A helical minibinder against a YdhG-like protein from Alloscardovia

The starting design was a 63-residue minibinder that laid its second and third helices against the strands and loops of its target, a YdhG-like domain-containing protein from Alloscardovia. All structures and binding outcomes described here were computed, and none was measured experimentally.

Target sequence: MDFLPDDFAEYLEGSRVPDTTRELLREVLSWMCATHPELETRIAWNQPMFTHHGTFIAGFSASSKHLSFAPEVPVLEQLRSAFSERGYKCLKKTVNLPLSLSLPFDLLDEAVAAQMELKKDVTSFWLPSAK

Starting design: SREEVRRRILEEYREEYDELAREGKEDEFYDFVWEIIEKYGEPYEKEFNRAFEELLEEVERRR

Structure prediction before any mutation:
């Protein structure tokens, strides 16, 4: 697969990815790589991630019935209503992407853009806590 | 110590996994995983990975 780095391809075939959501995870990771080639990729903390100049942009996890999409809290709060109105379950840090719904590529793209903007001057891996 | 951090992460995972399972909220576990990733951060990635793998093995053994 020309759109997936070797470590993502290895991860997808590993025992940590449930059989039931493996293809959904492959689809979203392939889409991210194709659509956002400016992002670096890595497996970190046992999860596939996308980074930009050493800062975290987005990550994904796979469960047996859904994926989890992880931007950061300020971006999730910005998009919470949009995800919720389309039937996606939004938690504190993640949005569940179930097998029963099509992947929300437009909202994922919006989240990446918002993360990129919010982190353009950030040098730490995570957003600094604002008080 | 790093071994103490690994044990603490594993204990937090066990507690949350069991609580979520009791409440029928298994679909919320990875939200907690991402919370732990940020809580312990980059210095403890290896400890995180060891604890995470240990929990997954325990869960699989229950099947």

The binder's second helix set W34 against the target's strands, among M49, F56 and A70, and brought acidic residues toward the target's K89, K92 and K93. The following loop and third helix gathered around the target's W45. Each step below made one or more swaps in the parent, the best design up to that point.

The first step combined D31L, E38L and F48W. D31 had hydrogen-bonded to the target's backbone from K92 to T94, E38 had paired with its K93, and F48 had rested on its W45. Introduced into the parent, the swaps produced a large loss in predicted binding. No reliable pose emerged. Leucine cannot accept hydrogen bonds as D31 did, which offered one possible explanation.

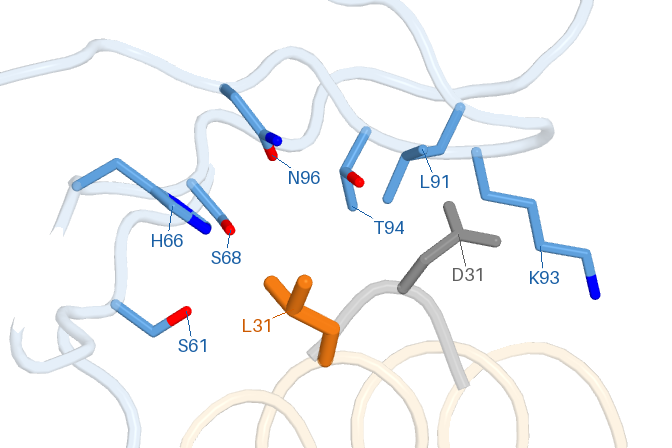
D31L near the target's L91, K93 and T94, with the old side chain gray, the new one orange and target residues blue, as in all close-ups. In every panel, a dashed line is a polar contact in that particular model; only those that persist from model to model count as bonds in the text.

The second step tried F52Y on the third helix, where phenylalanine had lain against the target's N46. Following the swap, the complex showed essentially unchanged predicted binding. Tyrosine kept that contact and hydrogen-bonded to the target's Q47, while the binder's E35 lost its salt bridge to K92, perhaps offsetting any benefit.

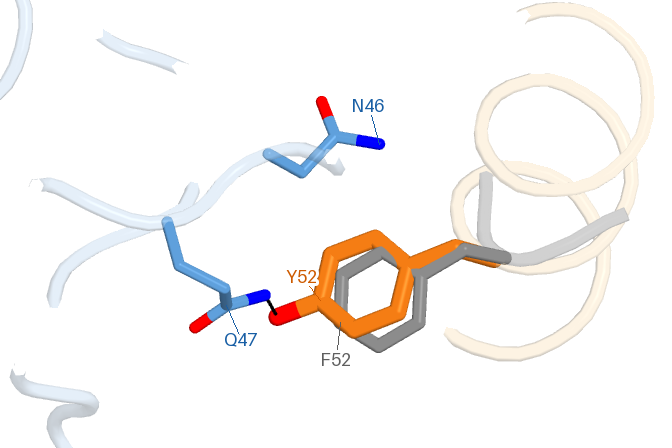
F52Y beside the target's N46 and Q47.

The third step made D31F, W34M and I37L along the second helix. D31 had held the target's K92 loop, W34 had covered its strands and hydrogen-bonded to S61, and I37 had touched W45 and W126. Compared with the parent, this binder showed a large loss of predicted affinity. It could not be placed with confidence, plausibly because both a hydrogen-bonding carboxylate and a broad ring were gone.

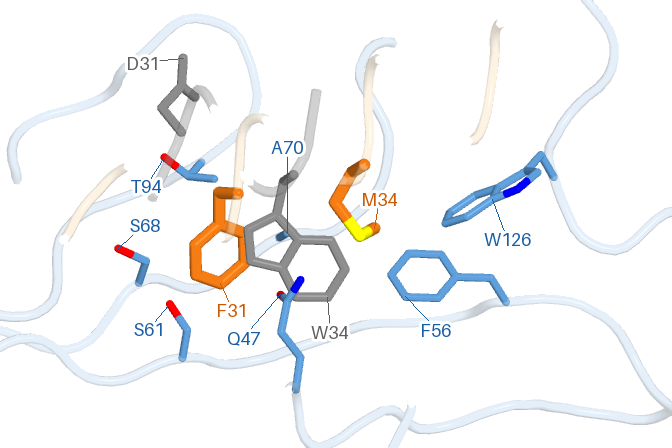
W34M and D31F with the target's Q47, F56, S61 and T94.

The fourth step brought I37S, E45Q and F48Y. All three original residues had touched the target's W45; I37 also reached W126, and E45 paired with R42. In this variant, predicted recognition was poorer than in the parent. Serine no longer reached W126 and glutamine gave up the salt bridge, while tyrosine stayed on W45. Either loss could have contributed.

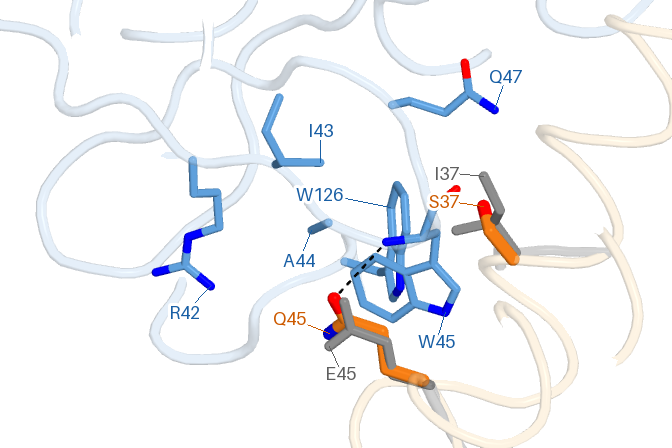
E45Q and I37S near the target's R42, W45 and W126.

The fifth step made E38Q. The glutamate had touched the target's W126 and paired with K93, but also lay near the like-charged E72. Predicted binding held steady. Glutamine packed against K93 and W126, and neutralizing the charge probably removed an attraction and a repulsion together.

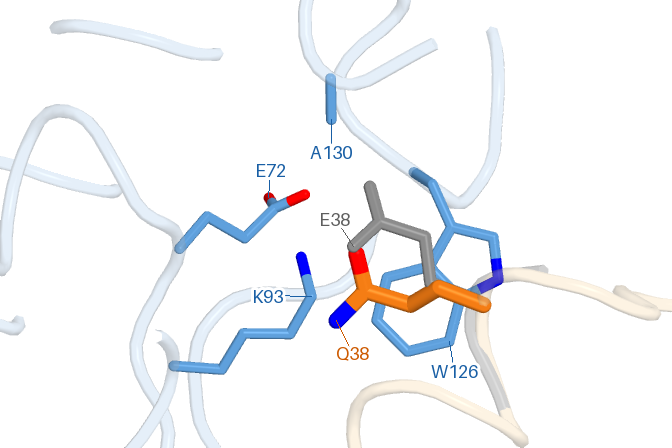
E38Q among the target's E72, K93 and W126.

The sixth step joined E28R, D31Y and E45Q. E28 had paired with the target's K89, D31 had bonded to its K92 loop, and E45 had paired with R42. The variant was predicted to bind far less strongly than the parent. No dependable pose was found. Removing acids and adding arginine probably suited this basic surface poorly, and tyrosine was an unlikely substitute for the compact aspartate.

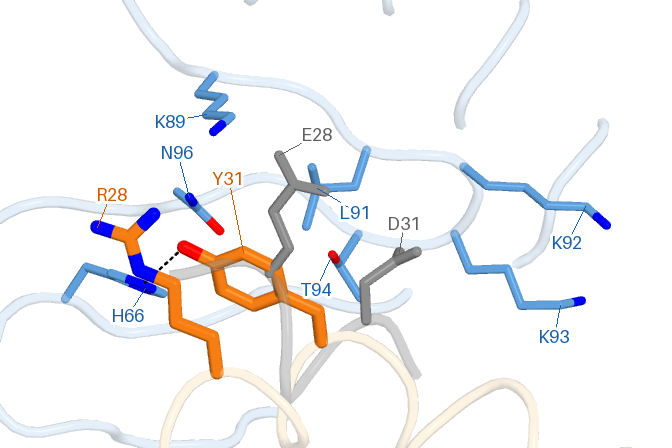
D31Y and E28R near the target's K89, L91, K92 and T94.

The seventh step tested F48L, at a third-helix position that rested on the target's W45. In the parent background, it produced a gain in predicted binding and was carried forward. Leucine still touched W45, but the binder's E42 left that ring and its E45 lost contact with R42 and A44. The contacts did not explain the gain.

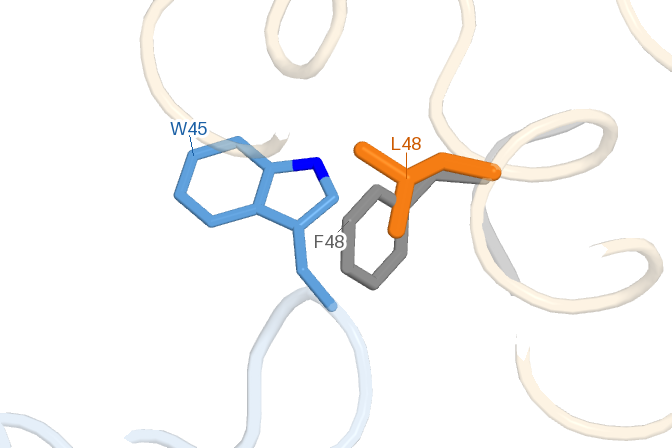
F48L against the target's W45.

The eighth step made D27S, E28F and L48F. Both acids had paired with the target's K89, D27 had also contacted H66 and N96, and L48 had touched W45. Following these swaps, the complex showed greatly impaired predicted binding. F48 met W45, but S27 only grazed the target and F28 found no lasting partner. The binder's D31 also lost backbone bonds to K92 and K93, suggesting that the neighboring acids had helped to seat it.

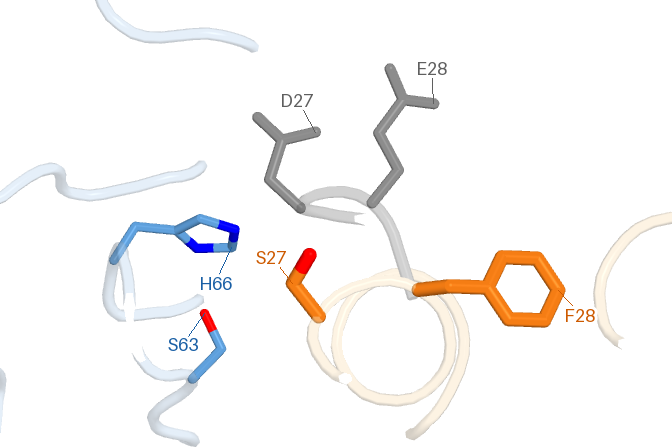
D27S and E28F near the target's S63 and H66, with the parent laid onto the variant's pose.

The ninth step returned to F52Y, now alongside L48, with the original ring again lying on the target's N46. Relative to the parent, the binder showed no appreciable change in predicted affinity. The hydroxyl once more bonded to the target's Q47, apparently adding little, perhaps because such polar groups can be satisfied by water as well.

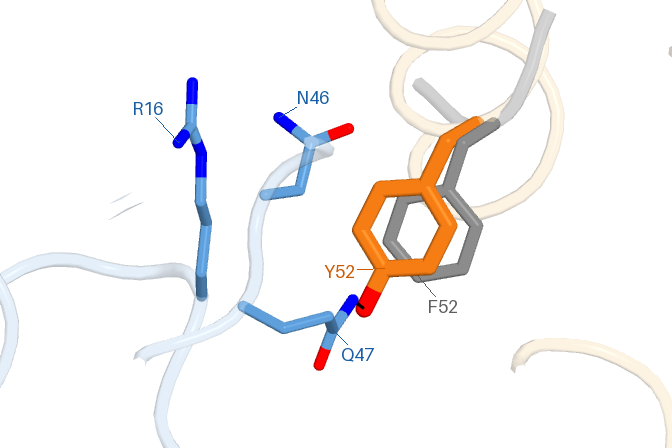
F52Y with the target's R16, N46 and Q47.

The tenth step combined E28R, Y30H and D31L. E28 had met the target's K89 and L91, Y30 had lain on S61, and D31 had bonded to the K92 loop. In this variant, predicted recognition was far poorer than in the parent. Its pose was too uncertain to interpret. Every design that replaced D31 had fared this way, which implicated the aspartate, although it was never changed alone.

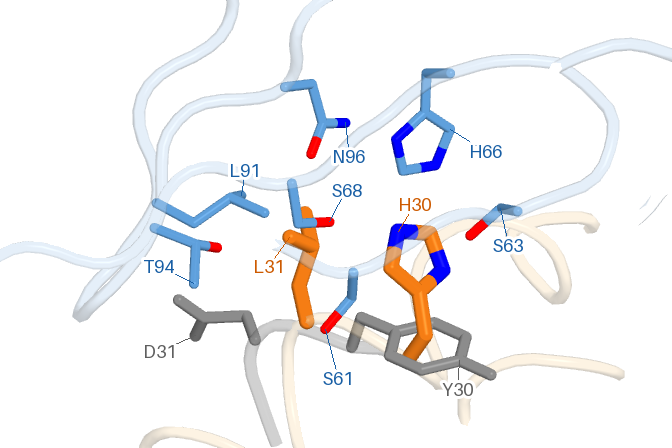
Y30H and D31L near the target's S61, H66 and T94, with the variant laid onto the parent's pose.

The eleventh step made E28L, Y30Q and F52K, replacing residues that had touched the target's K89 and L91, its S61, and its N46, respectively. Predicted binding deteriorated. Q30 hydrogen-bonded to S61, but L28 retained only L91, K52 scarcely reached Q47, and the binder's D27 lost contacts with H66 and N96. The new bond seemingly could not repay the lost salt bridge and packing.

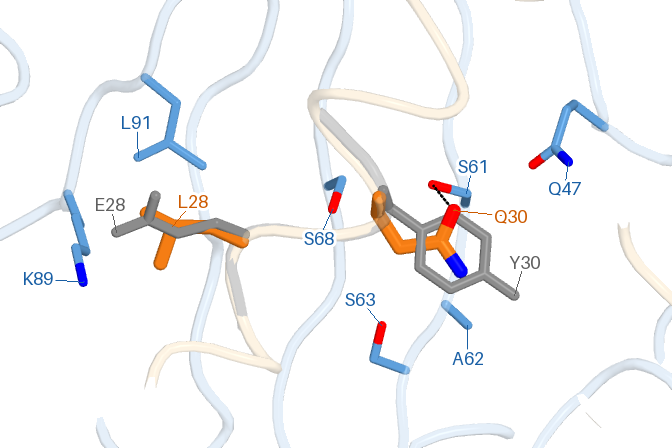
Y30Q and E28L near the target's S61, K89 and L91.

The twelfth step paired Y13L with F52Y. Y13, on the first helix, had made no sustained target contact, while F52 had touched N46. The variant was predicted to bind more strongly and became the parent. Y52 bonded to the target's Q47, and L13 stayed off the interface. Since F52Y alone had been neutral, Y13L seemed to matter, possibly through the binder's own packing, though no contact showed how.

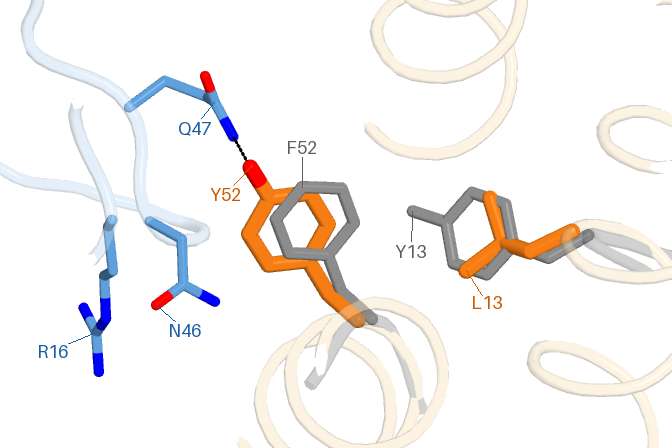
F52Y and Y13L, shown with the target's R16, N46 and Q47.

The thirteenth step tried A21V and E38Q. A21 had lain away from the interface, and E38 had met the target's K93 and W126, close to E72. Introduced into the parent, the pair produced no net change in predicted binding. V21 found no partner, while Q38 hydrogen-bonded to K93 and stayed on W126. A neutral amide again appeared an even exchange for the acid.

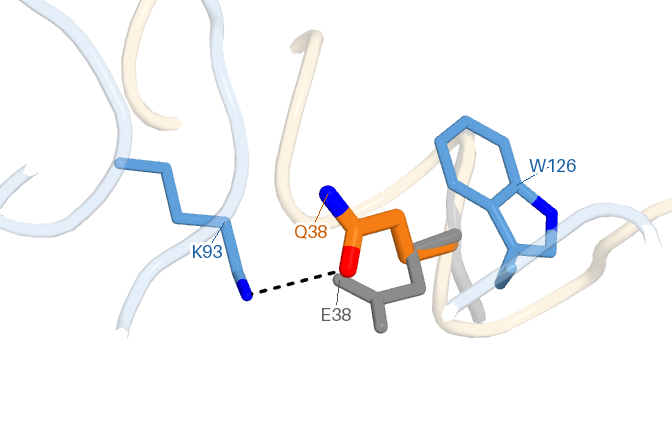
E38Q with the target's K93 and W126.

The fourteenth step made I37L and E38A. Both original residues had touched the target's W126, with I37 also on W45 and E38 paired with K93. Following the swaps, the complex showed severely impaired predicted binding. Leucine kept both tryptophans, but alanine lost K93, and the binder's Y52 lost its bond to Q47. The missing polar reach at position 38 was a likely cause, though leucine's different branching could also have mattered.

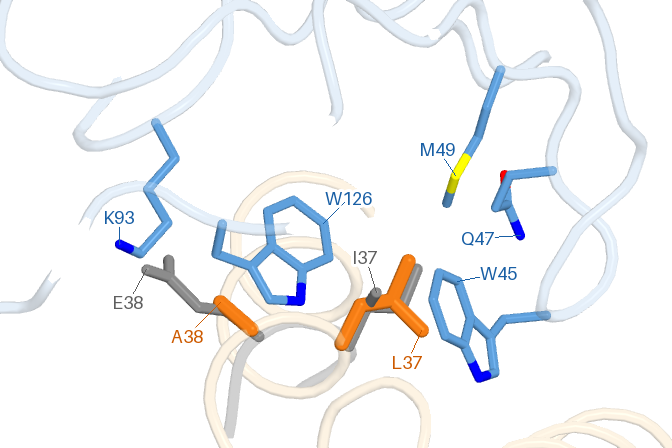
I37L and E38A near the target's W45, K93 and W126.

The fifteenth step combined Y30W and E45K, at positions that had touched the target's S61 and W45, respectively. Compared with the parent, the binder showed a large drop in predicted affinity. W30 spread onto Q47 and hydrogen-bonded to A62 and S63, and K45 stayed on W45, yet the binder's Y52 lost both its partners. The bulkier ring may have shifted the binder, or the lysine may have been repelled by the target's R42.

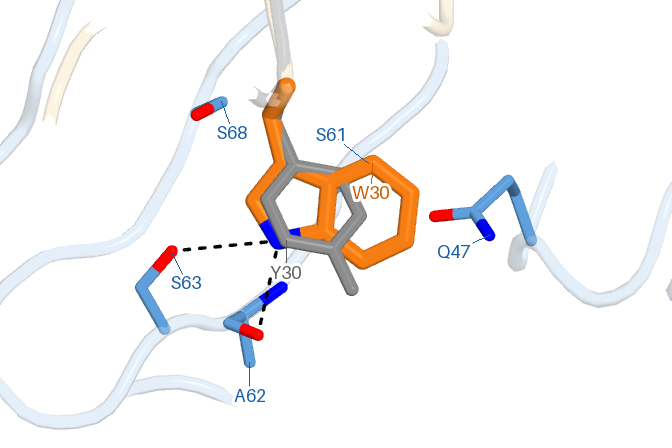
Y30W among the target's Q47, S61, A62 and S63.

The sixteenth step brought I37M, L48F and Y52L. I37 and L48 had touched the target's W45, I37 also W126, and Y52 had met N46 and Q47. In this variant, predicted recognition was about equal to the parent's. Methionine kept both tryptophans and reached Q47, F48 lay on W45, and L52 barely met the target. Gains and losses may have cancelled.

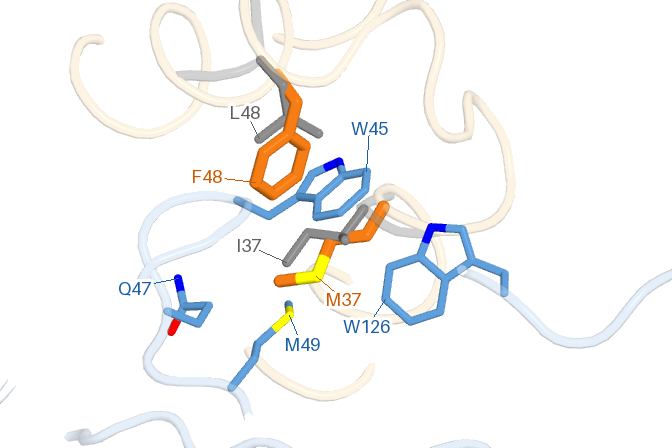
I37M and L48F near the target's W45, Q47 and W126.

The seventeenth step made E38D and Y52D. E38 had engaged the target's K93 and W126, and Y52 its N46 and Q47. Predicted binding declined. D38 kept the salt bridge but fell short of W126, while D52 paired with the target's R16 and hydrogen-bonded to N46. Charge pairing apparently did not compensate for the packing of the larger side chains.

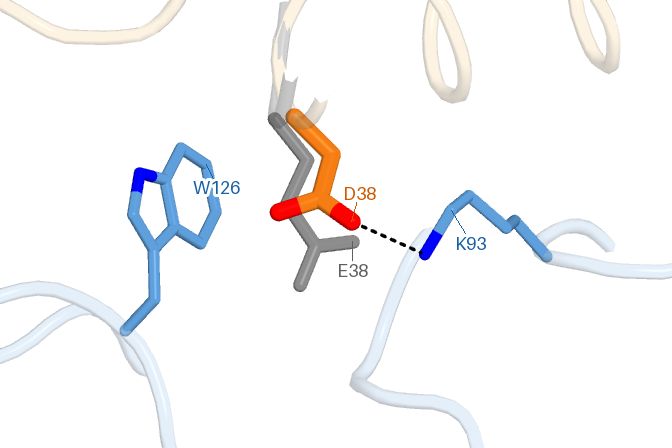
E38D with the target's K93 and W126.

The eighteenth step combined A21V, E38Q and L48F. A21 had been off the interface, E38 had met the target's K93 and W126, and L48 had touched W45. The variant was predicted to bind more strongly than the parent and replaced it. Q38 hydrogen-bonded to K93, F48 lay on W45, and the binder's W34 and E42 gained packing against W126 and F125, respectively. The first two swaps had been neutral without L48F, so phenylalanine seemed to help here, although leucine had been favored earlier.

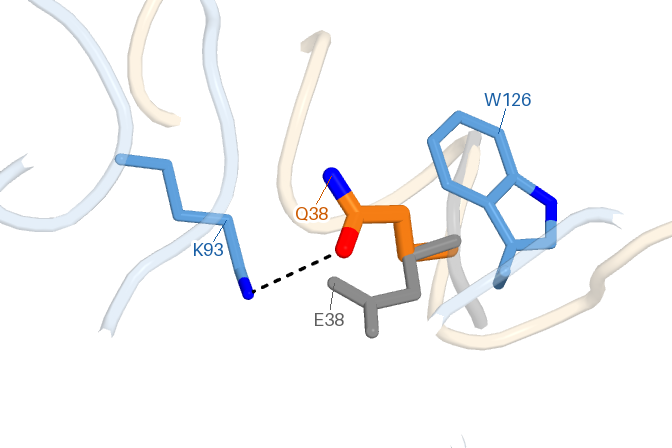
E38Q beside the target's K93 and W126.

The nineteenth step tested I37R, where isoleucine had packed against the target's W45 and W126. Introduced into the parent, it produced a large loss in predicted binding. Arginine touched both rings and Q47 and hydrogen-bonded to the W45 backbone, while the binder's D27 and E42 lost some packing. Placing a long, charged group among these aromatics probably cost more than the new bond returned.

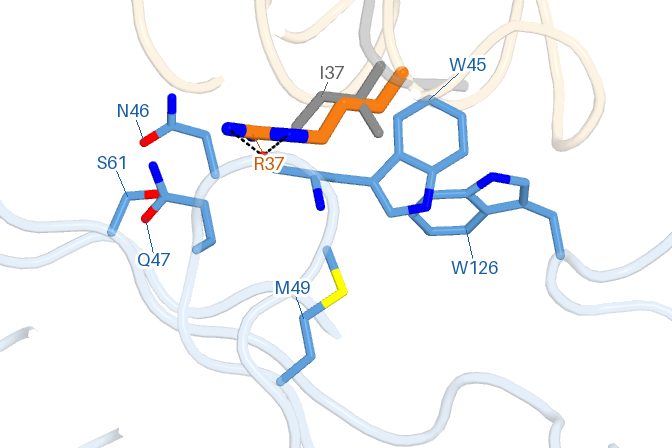
I37R among the target's W45, Q47 and W126.

The best design overall came from the eighteenth step and differed from the start by Y13L, A21V, E38Q and F52Y. It was predicted to bind far better than the starting design, with a confidently modelled interface.

Final design: SREEVRRRILEELREEYDELVREGKEDEFYDFVWEIIQKYGEPYEKEFNRAYEELLEEVERRR

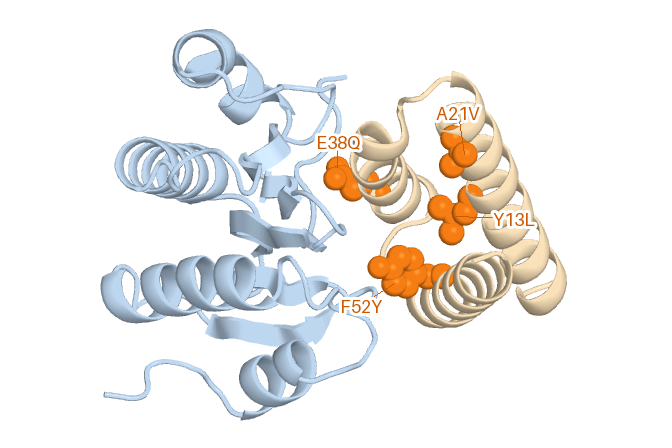
The whole final complex, with the target pale blue, the binder pale orange and the side chains that differ from the start as orange spheres.

The predictions favored an interface carried by the binder's second helix, with acids at 27 and 28 facing the target's K89, aspartate at 31 bonding to its backbone from K92 to T94, and tryptophan at 34 covering its strands. These preferences rested on contacts and combined swaps, since none of those residues was changed alone. Against the target's W45 and W126, position 37 suited isoleucine, with methionine tolerated in one combination. Position 38 suited glutamate or glutamine, both polar and long enough to reach K93 and W126 together.

Around this core, the predictions favored keeping the binder's Y30 against the target's S61 and its E45 near R42. Position 48 suited phenylalanine or leucine on the target's W45, depending on the other swaps, and position 52 an aromatic ring on N46. Leucine at 13 appeared to help without touching the target. The predictions argued against arginine at 37 and, less directly, against hydrophobic residues at 31, short side chains at 37 or 38, and positive charges at 28 or 45. Added hydrogen bonds and salt bridges were not in themselves enough to improve predicted binding.